Student: The target is the Gcp-like domain-containing protein from Candidatus Saccharibacteria.
Target sequence: MIVLWNSAEMTVQLTLIDGDKRTDYEWVAERNLARDMLAYLRDRLAENEASFADISGIGVFRGPGSFTGLRIGLAVLNTIAHEQRIPIVGVTGDAWREECLARLQNGRNDEIVLPEYGAEARITKPRK
Starting nanobody, numbered straight along its chain: EVQLVESGGGLVQAGGSLRLSCVASGITISLIIMAWYRQPPGNERDWVATILGDRTKYADSVKGRFTVSRDNAKNTLYLQMNSLEPEDTATYYCWDLARDIWGQGTLVTVSS
The structures and the effects on binding are all computed, read from how a structure prediction model rates the interface; none of them is measured.

Student: Start with two neighbours in CDR2, D54E and R55K together. Up, down, or flat: how does this variant affect predicted binding?

Tutor: Down, by a plain margin, so the starting design remains the incumbent. In it, the binder's Asp54 hydrogen-bonds to the target's His82, on a helix. Arg55 packs on His82 and Ile112, and it reaches Glu111, in a target loop, through both a salt bridge and a hydrogen bond to the backbone. Both swaps keep the charge and change the side chain's size and shape, so charge alone is probably not enough here. The model places neither new side chain with confidence, and the pair can't be separated.

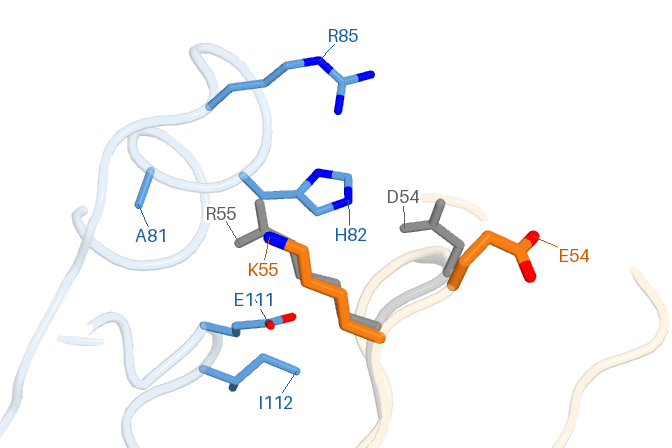
Close-up of D54E and R55K, with the old side chains in gray, the new ones in orange and target residues including His82, Glu111 and Ile112 in blue. These views use one predicted model apiece and draw its polar contacts as dashes; the text follows the consensus of the predictions, so the two can differ.

Student: Now D54M on its own, on the same incumbent. How is predicted binding affected?

Tutor: Negatively, again by a plain margin, and the incumbent stays. This variant isolates position 54. Asp54 offers a small, charged group that hydrogen-bonds to the target's His82. Methionine's side chain is nonpolar and can't replace that bond, which is a likely reason for the loss. Its own position in the model is uncertain.

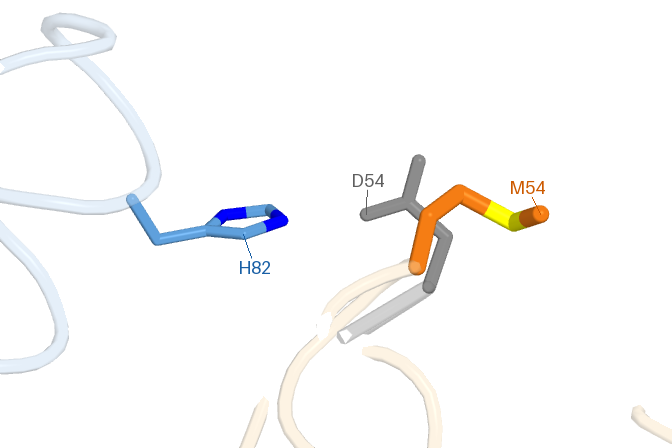
Close-up of D54M beside the target's His82.

Student: Next, I33T in CDR1 together with A98L in CDR3. Is the predicted binding to the target higher or lower?

Tutor: Higher, by a plain margin, and this variant becomes the incumbent. Ile33 packed on the target's Asn78; Thr33 makes only slight contact with Asn78, Ile112 and Leu114. At 98, the backbone hydrogen bond to the target's Arg71 is kept, and the new leucine also packs on Ala75, on the same helix. That added nonpolar contact may help. Still, the binder shifts its pose, Arg55 now packs on Glu111 as well, and the two swaps were never tried apart, so neither can take the credit.

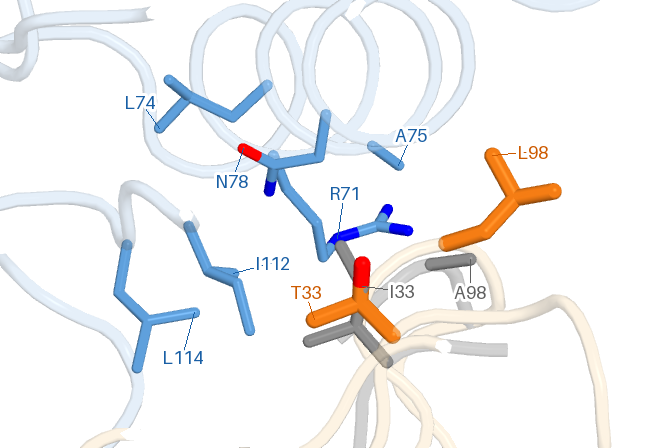
Close-up of I33T and A98L with target residues including Arg71, Ala75, Asn78 and Ile112.

Student: On that new incumbent, take T50Y and L52R, both in CDR2. Assess whether they damage predicted binding.

Tutor: They do; predicted binding suffers badly, and both are dropped. Thr50 packs on the target's Ile112 and Leu114, while Leu52 packs on Asn78, His82 and Ile112. The pair brings a much bulkier side chain at 50 and a positive charge at 52, where the surroundings are partly nonpolar. Either could be the cause, and the model gives no trustworthy view of the new contacts.

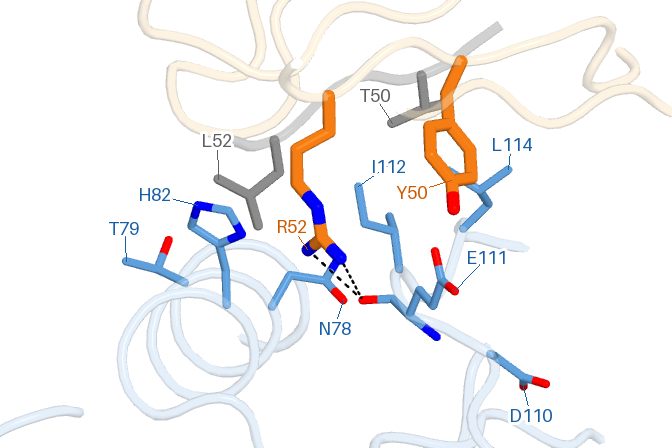
Close-up of T50Y and L52R with target residues including Asn78, His82, Ile112 and Leu114.

Student: Moving to CDR3, L97F alone. Is this variant predicted to bind the target more strongly?

Tutor: No, it appears to bind far more weakly, and the incumbent is unchanged. Leu97 sits among the target's Arg71, Leu74, Ala75, Leu114 and Pro115, and its backbone hydrogen-bonds to Arg71. Phenylalanine is just as nonpolar but larger and flat, so size or shape, more than greasiness, seems to matter at this spot.

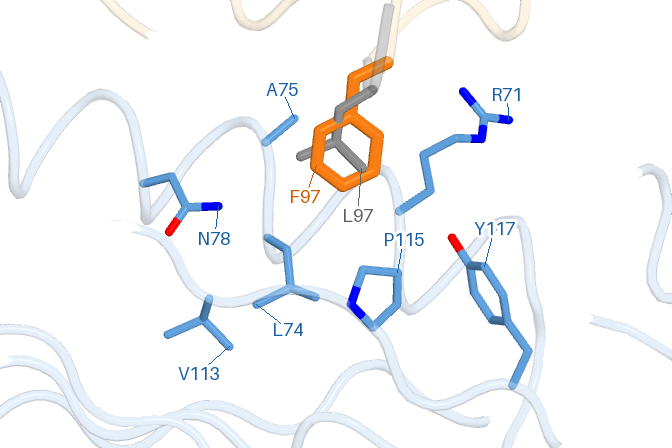
Close-up of L97F with target residues including Arg71, Leu74, Ala75 and Pro115.

Student: Then D54N in CDR2 with R99Y in CDR3. Up, down, or flat for predicted binding?

Tutor: Down, plainly though not drastically; neither swap is kept. Asparagine is close to aspartate in size but has no charge, so the bond from Asp54 to the target's His82 may depend partly on that charge. Arg99 makes only slight contact with the target's Arg71, so its contacts say little about the effect of tyrosine. With two swaps at once, the loss can't be assigned to either.

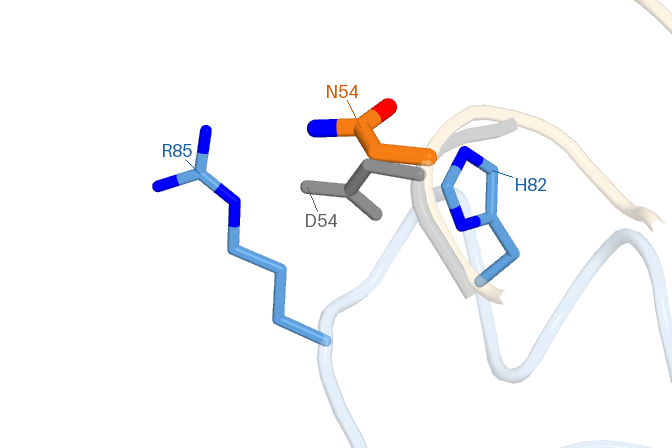
Close-up of D54N with the target's His82 and Arg85.

Student: W95S and L97I, both in CDR3: how do they affect predicted binding?

Tutor: Negatively, and by a large margin, so the incumbent holds. Trp95 packs on the target's Phe67 and Arg71, both on a helix. Serine is small and polar and would give up most of that aromatic surface, a probable contributor. Isoleucine at 97 keeps the nonpolar character of leucine but branches differently. The two effects remain tangled together.

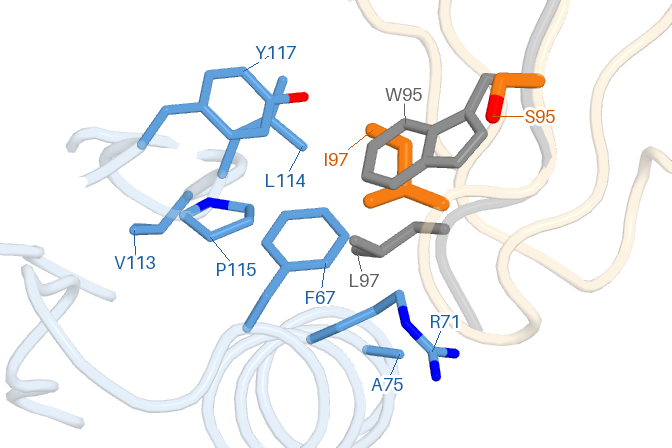
Close-up of W95S and L97I laid onto the earlier design's pose, with target residues including Phe67, Arg71, Ala75 and Pro115.

Student: What about G53Q in CDR2 with D100E in CDR3? Is predicted binding higher or lower?

Tutor: Lower, by a wide margin, and the incumbent stays in place. Gly53 only grazes the target's His82, whereas Asp100 packs on Arg71. Glutamate keeps the negative charge that suits an arginine, but it is longer. Glutamine puts a sizeable side chain where there was none. Which of the two costs more is unknown, and neither new side chain is modelled with confidence.

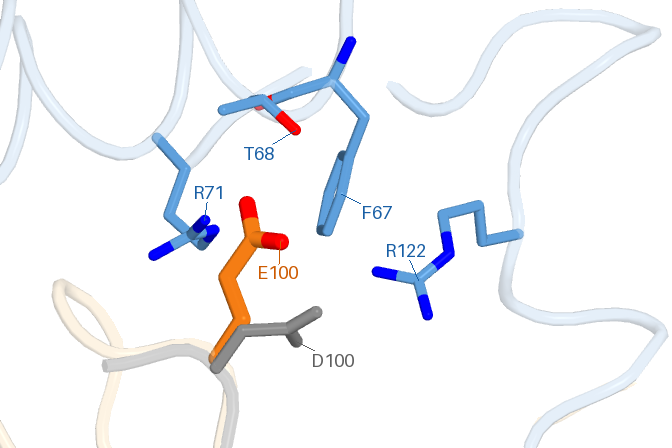
Close-up of D100E laid onto the earlier design's pose, with target residues including Phe67, Arg71 and Arg122.

Student: Assess whether I51L in CDR2 plus L97Y in CDR3 damages predicted binding.

Tutor: It does; predicted binding drops sharply, and both swaps are discarded. Ile51 has only a slight contact with the target's Ile112, so its contacts offer little explanation. Leu97 is far more engaged, with Arg71, Leu74, Ala75, Leu114 and Pro115. Tyrosine there is larger and carries a polar hydroxyl, a poor match for a mostly nonpolar patch. That makes position 97 the likelier source, though this variant doesn't prove it.

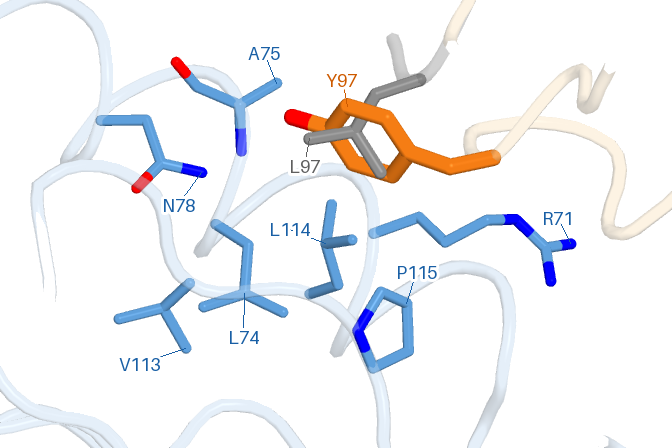
Close-up of L97Y with target residues including Arg71, Leu74, Ala75 and Leu114.

Student: R99G alone, in CDR3. Is it predicted to bind more strongly?

Tutor: No, it appears to bind much more weakly, and the incumbent is retained. The contacts don't explain this: Arg99 only brushes the target's Arg71, a residue of the same charge. Glycine is unusually flexible, so the swap might disturb the CDR3 loop itself, but that is a guess.

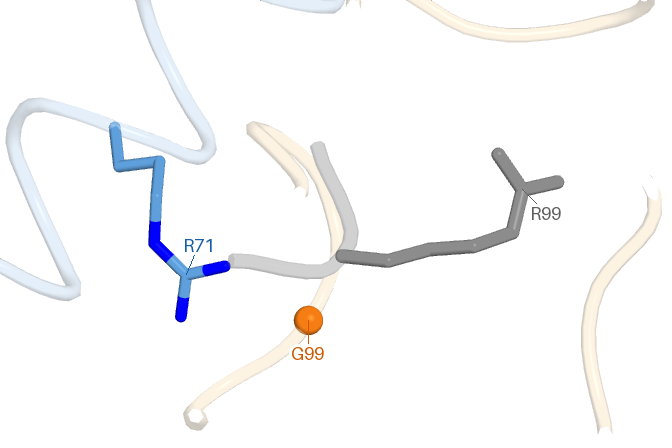
Close-up of R99G beside the target's Arg71.

Student: D54W in CDR2 and L97I in CDR3. Up, down, or flat in the predictions?

Tutor: Down, and heavily; the incumbent is untouched. Tryptophan replaces the small, charged Asp54 that hydrogen-bonds to the target's His82 with something big and mostly nonpolar, a likely source of trouble. Isoleucine at 97 again stands in for the leucine packed against Arg71, Leu74, Ala75, Leu114 and Pro115. It has now appeared twice, each time with a partner, so its own effect is still unsettled.

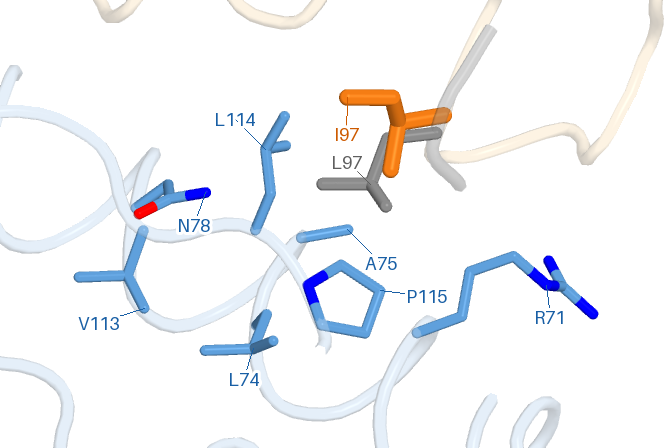
Close-up of L97I laid onto the earlier design's pose, with target residues including Arg71, Leu74, Leu114 and Pro115.

Student: W95Y by itself, then. How is predicted binding affected?

Tutor: Negatively, and strongly so; Trp95 stays. This one isolates the position. Tyrosine is still aromatic, yet it is smaller than tryptophan and has less surface to lay against the target's Phe67 and Arg71. An aromatic ring alone doesn't seem to be enough; the full size of tryptophan probably counts.

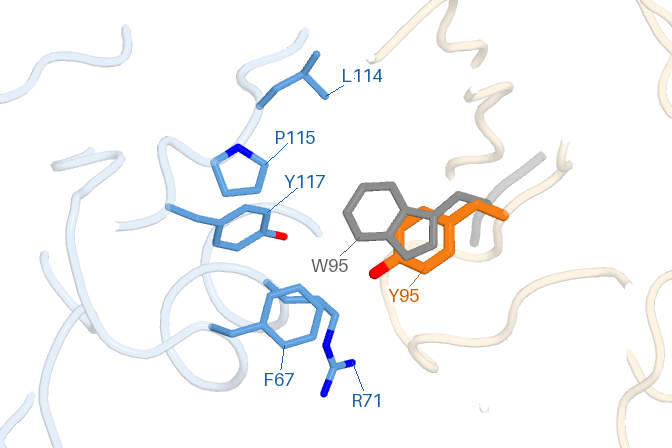
Close-up of W95Y with target residues including Phe67, Arg71 and Pro115.

Student: G53T alone, in CDR2. Is predicted binding higher or lower?

Tutor: Lower, by a large margin, and the incumbent keeps its glycine. Gly53 hardly meets the target's His82, so lost contacts can't account for the drop. Threonine adds a side chain where glycine has none, and there may be little room for one.

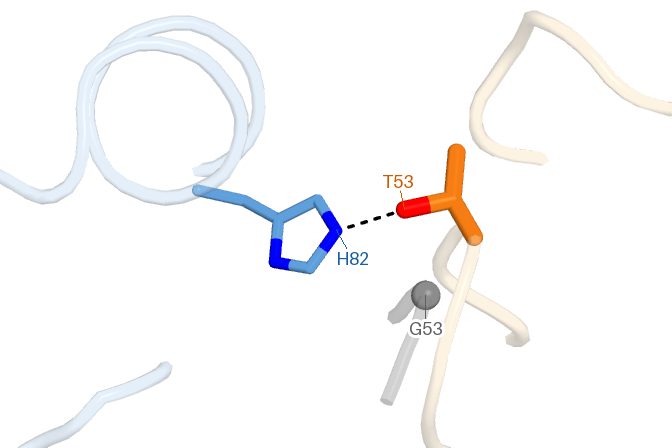
Close-up of G53T beside the target's His82.

Student: T50A alone, also in CDR2. Assess whether it damages predicted binding.

Tutor: It doesn't; predicted binding improves greatly, and this variant is the new incumbent. Thr50 packed on the target's Ile112 and Leu114. Ala50 keeps Ile112 and gives up Leu114, so the gain doesn't come from more contact at this position. A small, nonpolar side chain may simply suit Ile112 better. Nearby, Arg55 now forms a salt bridge with the target's Glu111, which could also contribute.

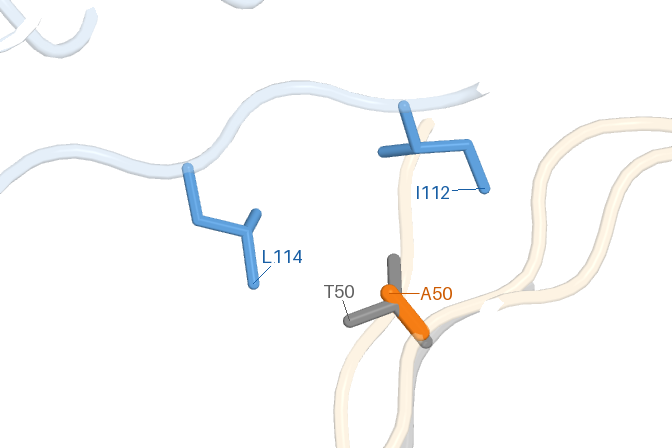
Close-up of T50A with the target's Ile112 and Leu114.

Student: On this incumbent, T33D in CDR1 and A50F in CDR2. Is the variant predicted to bind more strongly?

Tutor: No, it appears to bind far more weakly, so Thr33 and Ala50 both stay. Thr33 lightly touches the target's Asn78, Ile112 and Leu114, and Ala50 packs on Ile112. The variant puts a charge at the first position and a large ring at the second. Bulk at 50 is a plausible cause, since the much smaller alanine did well there, but the aspartate may share the blame.

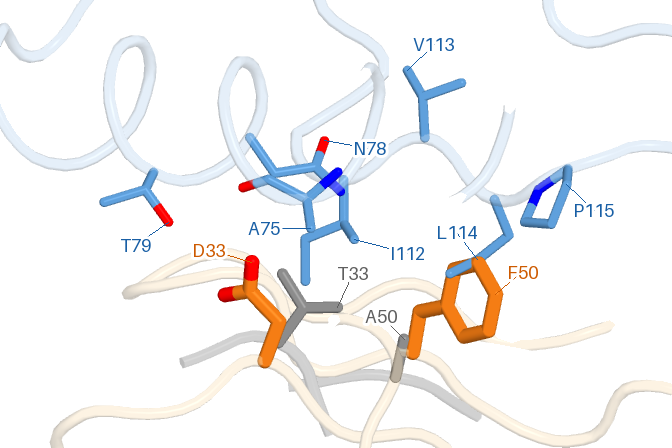
Close-up of T33D and A50F laid onto the earlier design's pose, with target residues including Asn78, Ile112 and Leu114.

Student: And R55P in CDR2 with L97P in CDR3: up, down, or flat?

Tutor: Down, by a large margin, and the incumbent stands. Arg55 hydrogen-bonds to the backbone of the target's Ala81, Ile86 and Glu111, packs on His82, Glu111 and Ile112, and forms the salt bridge with Glu111. Proline has no charge and can't make those bonds. Leu97, packed on Arg71, Leu74, Ala75 and Pro115, is lost at the same time, so the damage can't be divided between them.

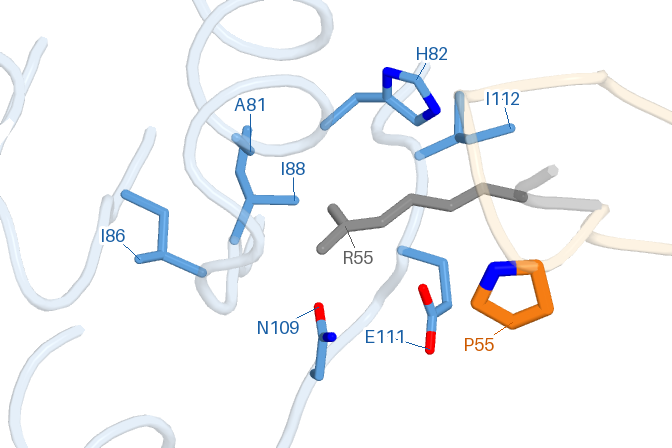
Close-up of R55P laid onto the earlier design's pose, with target residues including Ala81, His82, Glu111 and Ile112.

Student: Which design is the overall best, then?

Tutor: The one carrying I33T, A98L and T50A, predicted to bind far better than the start.
Final nanobody: EVQLVESGGGLVQAGGSLRLSCVASGITISLITMAWYRQPPGNERDWVAAILGDRTKYADSVKGRFTVSRDNAKNTLYLQMNSLEPEDTATYYCWDLLRDIWGQGTLVTVSS

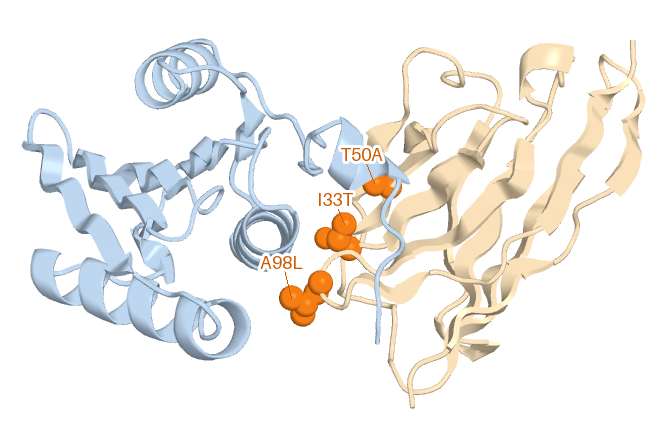
The whole final complex, with the target in pale blue, the binder in pale orange and the side chains that differ from the start as orange spheres.

Student: So what does this target want from a binder?

Tutor: The predictions favor two groups of contacts. In CDR2, they favor a small, nonpolar residue at 50 against the target's Ile112; alanine beats threonine, and both variants with a large ring there fare badly, though each has a partner swap. Leucine at 52 suits Asn78, His82 and Ile112. Aspartate at 54 suits His82, and all four replacements lose, methionine on its own. Arginine at 55 suits Glu111 and the nearby backbone, though it was only ever changed alongside another residue. Glycine is favored at 53, for reasons the contacts don't show.

In CDR3, they favor a full tryptophan at 95 against Phe67 and Arg71, and leucine at 97 in the patch around Leu74, Ala75 and Pro115. Leucine at 98 packs on Ile72 and Ala75 in the final model, but its benefit is not separated from that of I33T. An acidic residue at 100 suits Arg71, with aspartate the safer choice, and arginine at 99 is best left alone.

What to avoid is bulk at 50 or 53, loss of the charged groups at 54 and 55, and any trimming of Trp95 or reshaping of Leu97.